Substitutions in a minibinder against molybdenum cofactor biosynthesis protein B

The target was molybdenum cofactor biosynthesis protein B from Dehalococcoidia.

Target sequence: MGHIEHEALAPKSVSVAVITVSDSRTLETDESGRLIKDVLINHSHRIHSYHLLPNNTPGLDSLMEDLLGSAGIDAVVITGGTGLSHKDITIETVSPKFQKRMDGFGELFRSLSYQEIGAASVLSRAAGGITNGKVVLCLPGSAAAVRLALEKIIVPELPHMVREASR

Starting binder sequence: MTKAELRALVDKIHRDFPDAMYDLHIAVAKNVESEETKRKIMDIMSLLRSLMYDASRDMKRALQ

Predicted structure:
Amino acid sequence: MGHIEHEALAPKSVSVAVITVSDSRTLETDESGRLIKDVLINHSHRIHSYHLLPNNTPGLDSLMEDLLGSAGIDAVVITGGTGLSHKDITIETVSPKFQKRMDGFGELFRSLSYQEIGAASVLSRAAGGITNGKVVLCLPGSAAAVRLALEKIIVPELPHMVREASR
Amino acid sequence: MTKAELRALVDKIHRDFPDAMYDLHIAVAKNVESEETKRKIMDIMSLLRSLMYDASRDMKRALQ
Repeated sequence: MGHIEHEALAPKSVSVAVITVSDSRTLETDESGRLIKDVLINHSHRIHSYHLLPNNTPGLDSLMEDLLGSAGIDAVVITGGTGLSHKDITIETVSPKFQKRMDGFGELFRSLSYQEIGAASVLSRAAGGITNGKVVLCLPGSAAAVRLALEKIIVPELPHMVREASR
Repeated sequence: MTKAELRALVDKIHRDFPDAMYDLHIAVAKNVESEETKRKIMDIMSLLRSLMYDASRDMKRALQ
């Protein structure tokens, strides 16, 4: 009839700030930002705030310092600006802020990406880390890359990552 | 009302807003049939998330 349920296995609600870094997208064309918000909400998480920024180092740095200092945020998810061009500044701006690097996030992302797009995955960067008790994840800007990370990594593991960050 | 009480009110509003937006998002996803209309509403809600953050941050800075 019934099973003893493990309350430790119950989903946790995580409060997430969402950032899209793009020089060309608008609120209306930001499919990736919309996808992150929709998927996280459908899994009982909360969207603390949404931010759309250009590839501008001072702007992203300032926003990250504000968010990392905020008590009401468990995680920051950033899409875009992770490529290898001179204009891409997300990882260079954000990763120096990590107190602990989550090297497995980027490694797993590229392994999964290889299965979908092959060797082109070498051009895709993703990085994760923990700072100030918060999880910070950087993803490529394409909707396909975002969907892959959400379905295979973030949805299954975000509550556990946040629990580990707050220990 | 004191400065501390006003700061606490700003914090409470900011804390409660994500829950309200969650409920509204779920209601829109379940009850609005037109994908075009649903997208327009969701885009407005994303703008509200941006503006509420900016307003709350600016109010807290003004109260320091």

All structures and binding effects were predicted from computer models of the interface, not measured.

For p.Ser50Phe, predicted binding was about unchanged relative to the running best, at this point the starting design. Ser50, in the binder's second helix, had hydrogen-bonded to the backbone of target Tyr50. Phenylalanine instead lay against target Leu27, Tyr50 and Leu52, while binder His14 lost its hydrogen bond to target His48. The new hydrophobic contact may have roughly offset the losses, and the substitution was not kept.

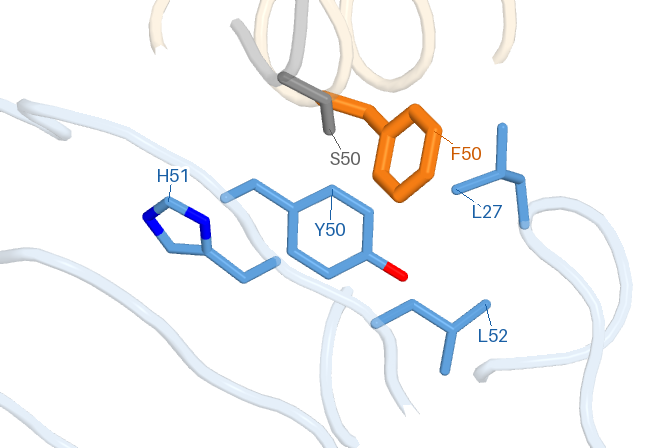
The p.Ser50Phe site with target Leu27, Tyr50, His51 and Leu52, showing the old side chain in gray, the new one in orange and target residues in blue. Only one of the repeated predictions is pictured each time, with dashes for its possible hydrogen bonds; the text follows the consensus of the predictions, so the two can differ.

It seemed from the prediction that the p.Ser46Ile variant bound far less strongly than the running best. Ser46, in the binder's second helix, had hydrogen-bonded to target Lys37 and touched target Tyr50. The variant could not be placed reliably, so any explanation is tentative, but a branched, nonpolar side chain may fit poorly beside that lysine.

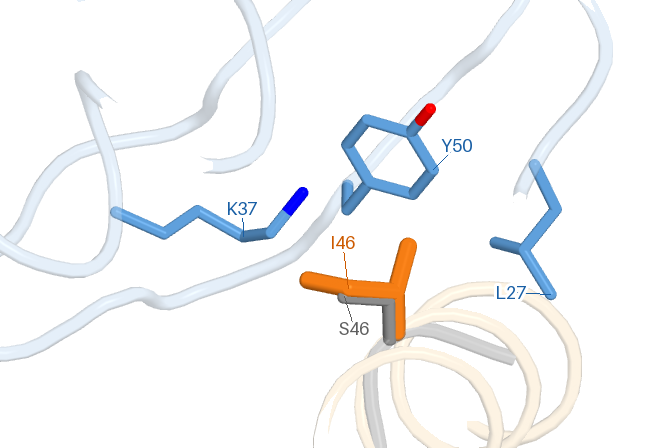
The p.Ser46Ile variant laid onto the earlier pose, with target Leu27, Lys37 and Tyr50.

The p.Arg57Val substitution yielded a binder predicted to grip the target far less firmly than the running best. Arg57, further along the binder's second helix, had only grazed target Asp66, and the variant had no dependable binding pose. So faint a contact hardly explains the drop, although valine removes a positive charge near that aspartate and favors helices less.

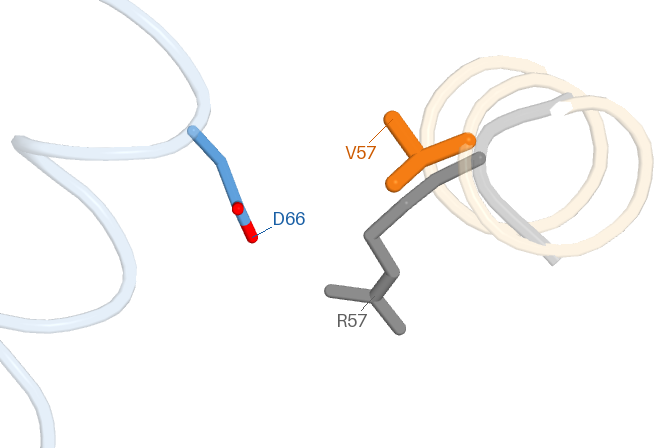
The p.Arg57Val variant laid onto the earlier pose, with target Asp66.

With p.Arg39Gly, predicted binding was greatly weakened relative to the running best. Binder Arg39, in the second helix, had rested against target Arg34 despite their like charges. Glycine left the model unsure of the binding mode. Any relief from repulsion was perhaps outweighed by lost contact and a more flexible helix.

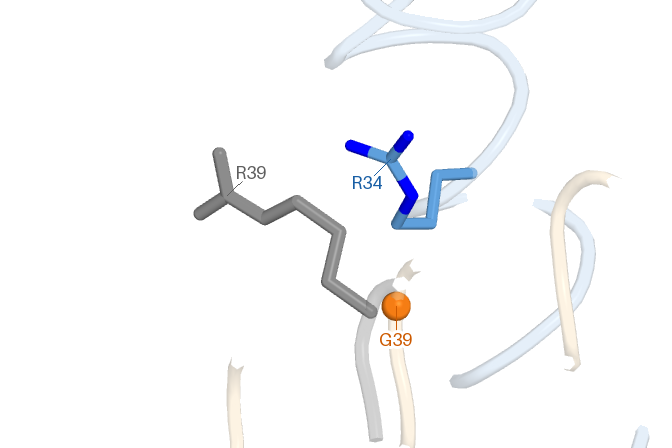
The p.Arg39Gly site with target Arg34.

The p.Tyr22Trp variant appeared in the model to bind far less strongly than the running best. Tyr22, in the binder's first helix, had nestled against target Ile41, Ser44 and Arg46, where a target helix gives way to a loop. No trustworthy pose emerged for tryptophan, whose larger ring system may have been too bulky for that corner.

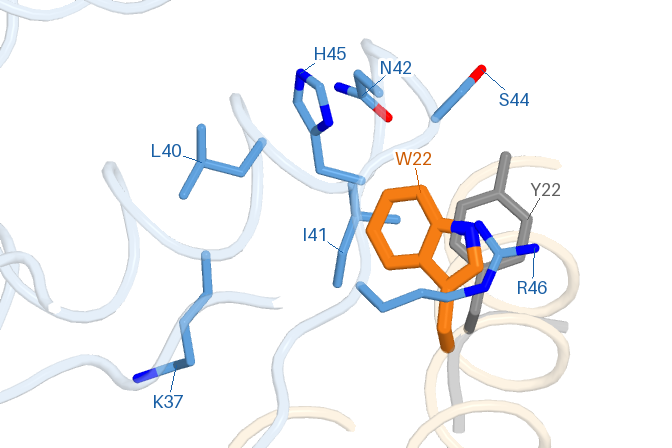
The p.Tyr22Trp variant laid onto the earlier pose, with nearby target residues including Ile41, Ser44 and Arg46.

Introducing p.His25Gln gave a binder expected to hold the target far less firmly than the running best. His25, in the binder's first helix, had hydrogen-bonded to target Asp38 and leaned on both it and target Ile41. Glutamine can also donate hydrogen bonds, yet the variant found no convincing placement, so that ability alone was apparently insufficient.

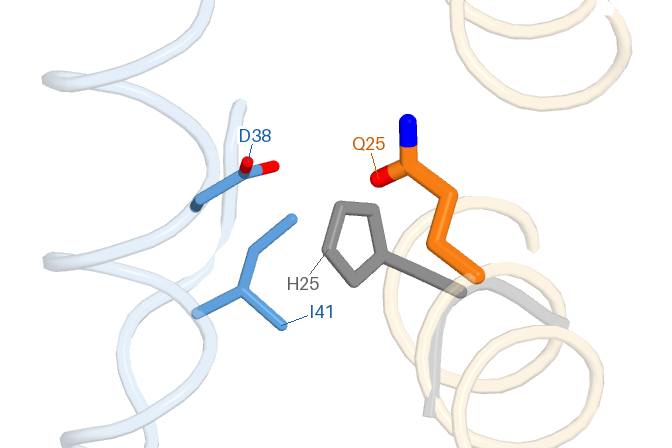
The p.His25Gln variant laid onto the earlier pose, with target Asp38 and Ile41.

For p.His25Leu, computed binding was greatly weakened relative to the running best. Leucine might in principle suit target Ile41, but it offers nothing polar to target Asp38. Its complex was too uncertain to show what replaced the histidine's contacts.

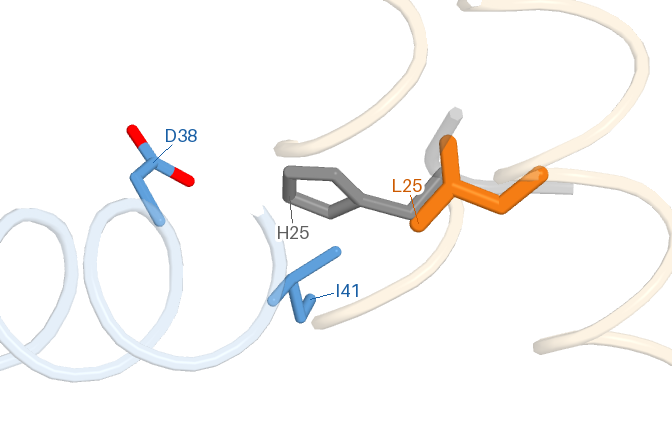
The p.His25Leu site with target Asp38 and Ile41.

It seemed from the prediction that the p.His25Asp variant bound about as strongly as the running best. Aspartate kept the contact with target Ile41 but gave up those with target Asp38. Elsewhere, binder Arg49 gained a hydrogen bond to the backbone of target Ile47, and binder Ile26 left target Ile41. The bond to Asp38 thus looked dispensable, and the contacts did not explain why aspartate was tolerated when glutamine and leucine were not. His25 stayed.

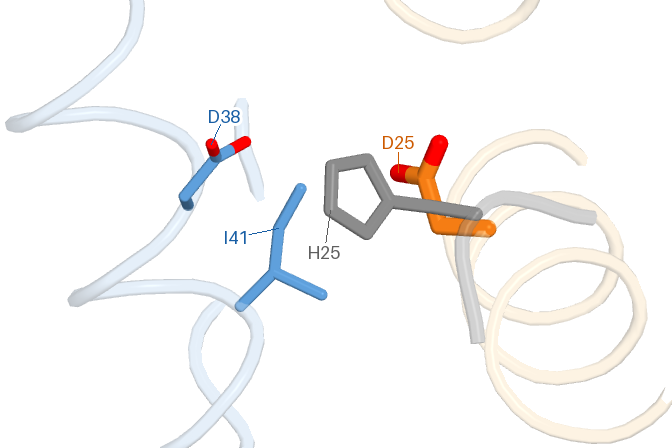
The p.His25Asp site with target Asp38 and Ile41.

The p.Arg49Thr substitution yielded a binder predicted to grip far less firmly than the running best. Arg49, in the binder's second helix, had stretched across target Ile47 and Ser49, where the loop joins a strand. The threonine variant had no reliable pose, possibly because its short side chain could not cover that surface.

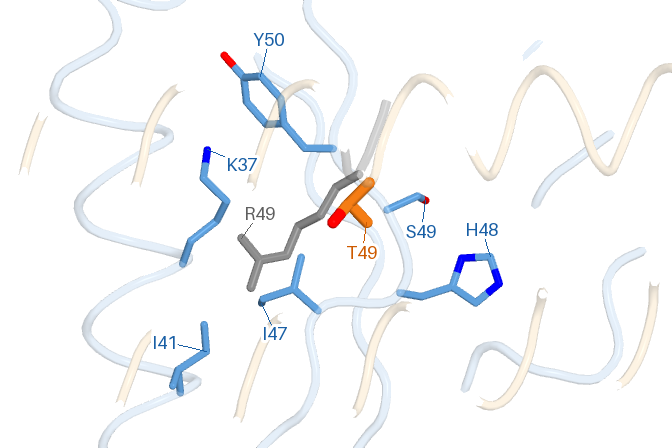
The p.Arg49Thr variant laid onto the earlier pose, with nearby target residues including Ile47, Ser49 and Tyr50.

With p.Tyr53Thr, predicted binding fell sharply relative to the running best. Tyr53, one turn further along the binder's helix, had contacted target His48, Ser49, His51 and Leu67. The model could not settle on a complex with threonine, which suggested that a broad side chain was needed to span the strand and neighboring helix.

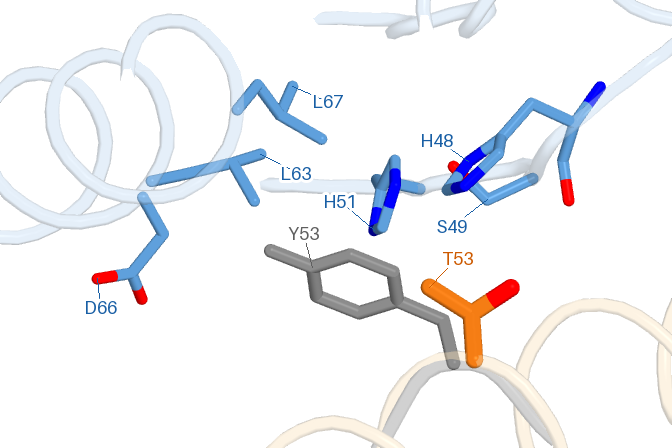
The p.Tyr53Thr variant laid onto the earlier pose, with nearby target residues including His48, Ser49, His51 and Leu67.

The p.Leu47Ile variant appeared in the model to bind less strongly than the running best. Leu47, in the binder's second helix, had just brushed target Leu27. Isoleucine made fuller contact, but binder Asp43 lost touch with that leucine, and binder His14 lost its hydrogen bond to target His48. Branching close to the backbone may have shifted the fit. The running best remained the starting design.

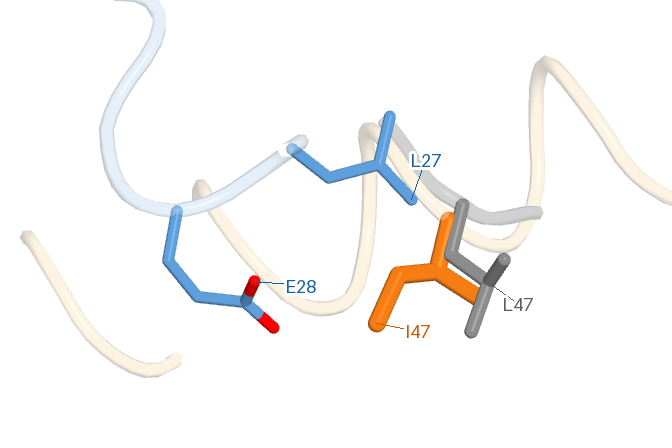
The p.Leu47Ile site with target Leu27 and Glu28.

Introducing p.Arg61Asn gave a binder expected to grip about as firmly as the running best. Arg61, near the end of the binder's second helix, had formed a salt bridge with target Asp66, whereas asparagine made no lasting contact. The bridge apparently contributed little, as is common for ion pairs exposed to water. Arg61 was retained.

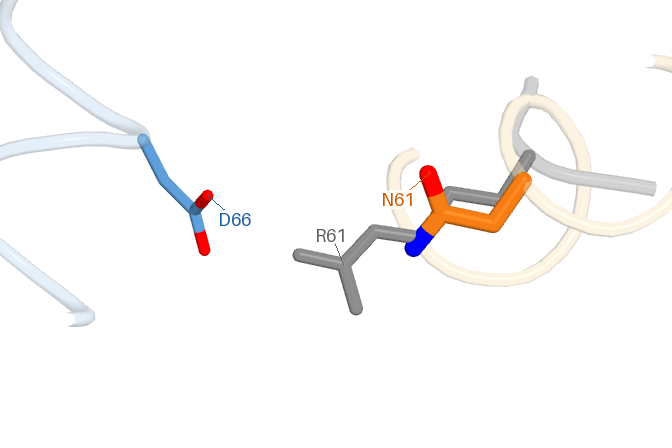
The p.Arg61Asn site with target Asp66.

For p.Ile26Lys, predicted binding improved relative to the running best. Ile26, in the binder's first helix, had touched target Ile41, and lysine preserved that contact, presumably through its hydrocarbon stem. Binder Tyr22 also gained contact with target His45. No salt bridge appeared, so the benefit may have come from a small adjustment in how the helix sat. This variant became the running best.

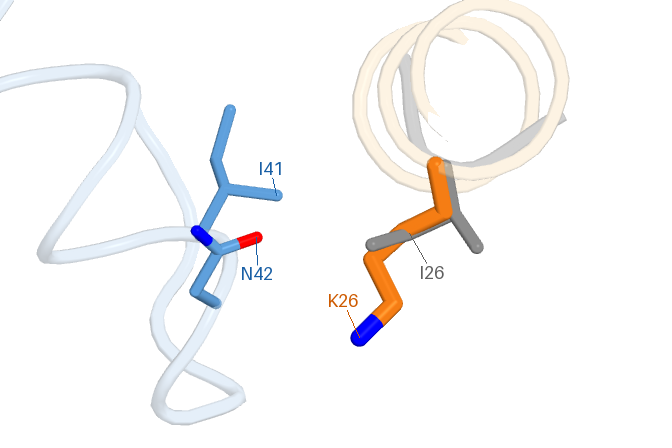
The p.Ile26Lys site with target Ile41 and Asn42.

It seemed from the prediction that the p.Arg49Tyr variant bound more strongly than the running best. Tyrosine kept the arginine's contacts with target Ile47 and Ser49 and also reached target Lys37 and Tyr50. Contacts lapsed between binder Pro18 and target His48, binder Tyr22 and target His45, and binder Asp43 and target Leu27. Together with the threonine result, this suggested that the site rewarded broad coverage and did not require a charge. Tyr49 was carried forward with Lys26.

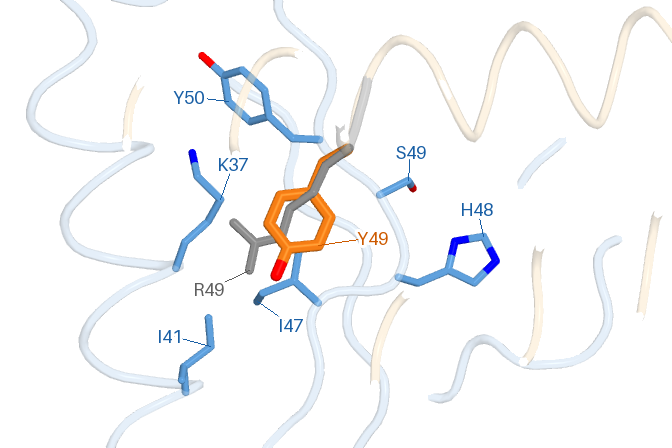
The p.Arg49Tyr site with nearby target residues including Lys37, Ile47, Ser49 and Tyr50.

The p.Pro18Val substitution yielded a binder predicted to grip more firmly than the running best. In that design, Pro18 of the binder's first helix had touched only target Ile47, whereas valine met target Arg46, Ile47 and His48. Binder His14 gained contact with target His48 and a hydrogen bond to its backbone, and binder Tyr22 regained target His45, although binder His25 parted from target Asp38. Replacing proline restores a backbone hydrogen-bond donor, which may have helped the helix settle against the loop. Val18 joined the running best.

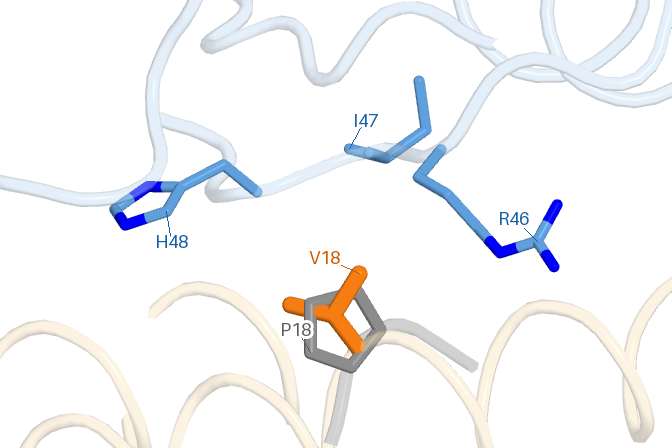
The p.Pro18Val site with target Arg46, Ile47 and His48.

With p.Met45Leu, computed binding was essentially unchanged relative to the running best. Neither side chain at this position in the binder's second helix made persistent contact with the target. Binder His25 gained contact with target Lys37 and a hydrogen bond to target Asp38, while binder Val18 lost target Ile47 and binder Met42 lost target Asp38. These indirect shifts may have canceled out, and Met45 stayed.

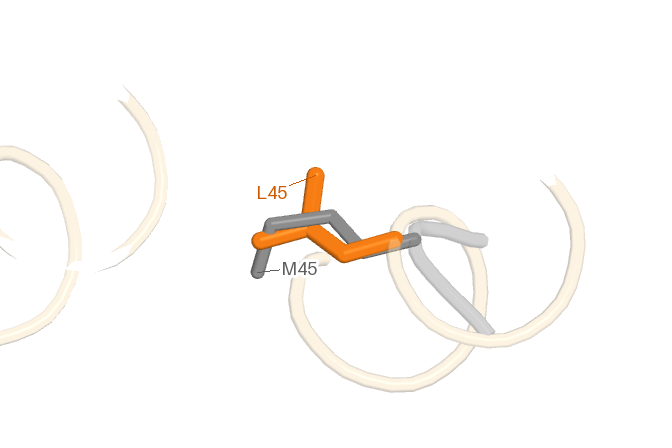
The p.Met45Leu site, with no target residue close enough to be drawn.

The p.Gln64Arg variant appeared in the model to bind about as strongly as the running best. Neither glutamine nor arginine at the binder's C-terminus engaged the target consistently, so the added charge probably had no partner. Binder Asp43 lost its contact with target Glu28 at no evident cost. The substitution was not adopted.

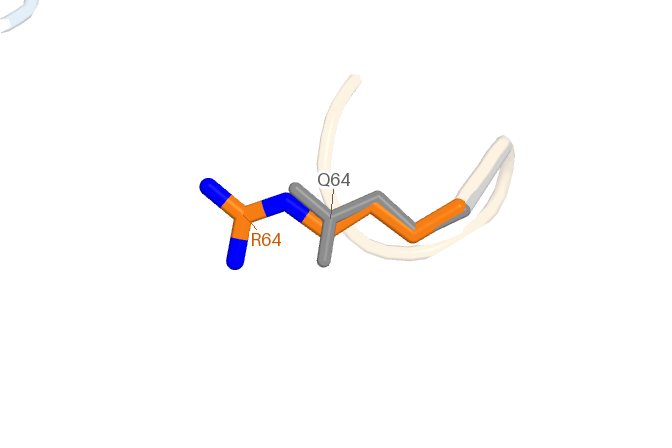
The p.Gln64Arg site, with no target residue close enough to be drawn.

Introducing p.Ser46Arg gave a binder expected to grip about as firmly as the running best. Arginine traded the serine's hydrogen bond with target Lys37 for one to the backbone of target Leu27, and lay along target Leu27, Arg34, Lys37 and Tyr50. Binder His25 gained hydrogen bonds to target Lys37 and Asn42. However, the new positive charge sat close to target Arg34, and binder Met42 and Asp43 lost contacts, perhaps offsetting the gains. Since arginine fitted, the earlier trouble with isoleucine more likely reflected shape or polarity than size. Ser46 was retained.

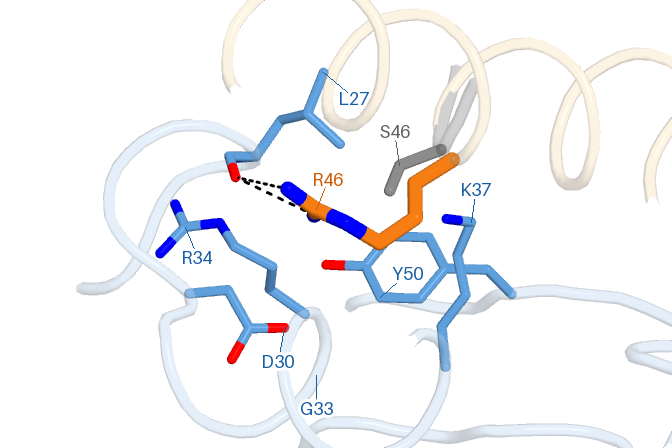
The p.Ser46Arg site with nearby target residues including Leu27, Arg34, Lys37 and Tyr50.

The best design overall was p.Pro18Val/p.Ile26Lys/p.Arg49Tyr. It had a confidently modelled interface and was predicted to bind far more strongly than the starting design.

Final binder sequence: MTKAELRALVDKIHRDFVDAMYDLHKAVAKNVESEETKRKIMDIMSLLYSLMYDASRDMKRALQ

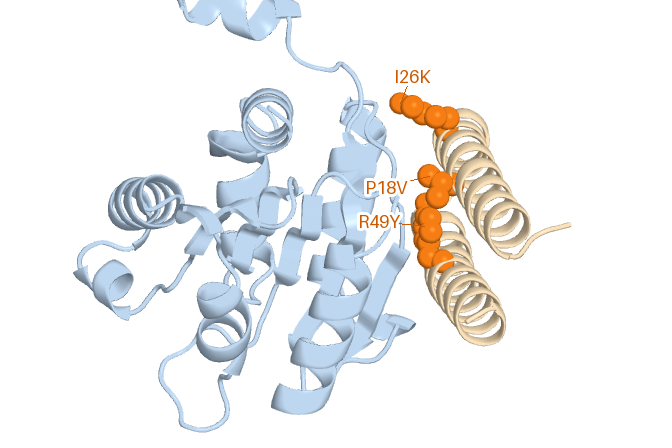
The whole final complex, with the target in pale blue, the binder in pale orange and the side chains that differ from the start as orange spheres.

The predictions favored broad coverage of the target's loop and strand from Ser44 to His51, along with the helix bearing Lys37 and Ile41. Binder tyrosines suited this surface, with Tyr22 at the helix-loop corner, Tyr49 between target Lys37 and the strand, and Tyr53 reaching target His51 and Leu67. Valine was preferred to proline at binder position 18, beside the loop, where binder His14 hydrogen-bonded to the target backbone. Lysine was preferred at binder position 26, though perhaps indirectly, since it was not among the final design's contacts.

Around target Leu27, Arg34 and Lys37, the models supported keeping binder Arg39, Leu47 and a polar residue, serine or arginine, at position 46. Binder Asp43 supplied a salt bridge to target Arg34 but was never varied. Binder position 25 accepted histidine or aspartate, and Arg57 was worth keeping despite its faint contact. Binder positions 45, 50, 61 and 64 tolerated the substitutions tried without predicted gain.

The predictions disfavored tryptophan at binder position 22, glutamine or leucine at 25, glycine at 39, and the beta-branched replacements tried at 46, 47, 49, 53 and 57. Extra contacts at a substituted position did not guarantee stronger predicted binding, so each gain had to be weighed against changes across the rest of the interface.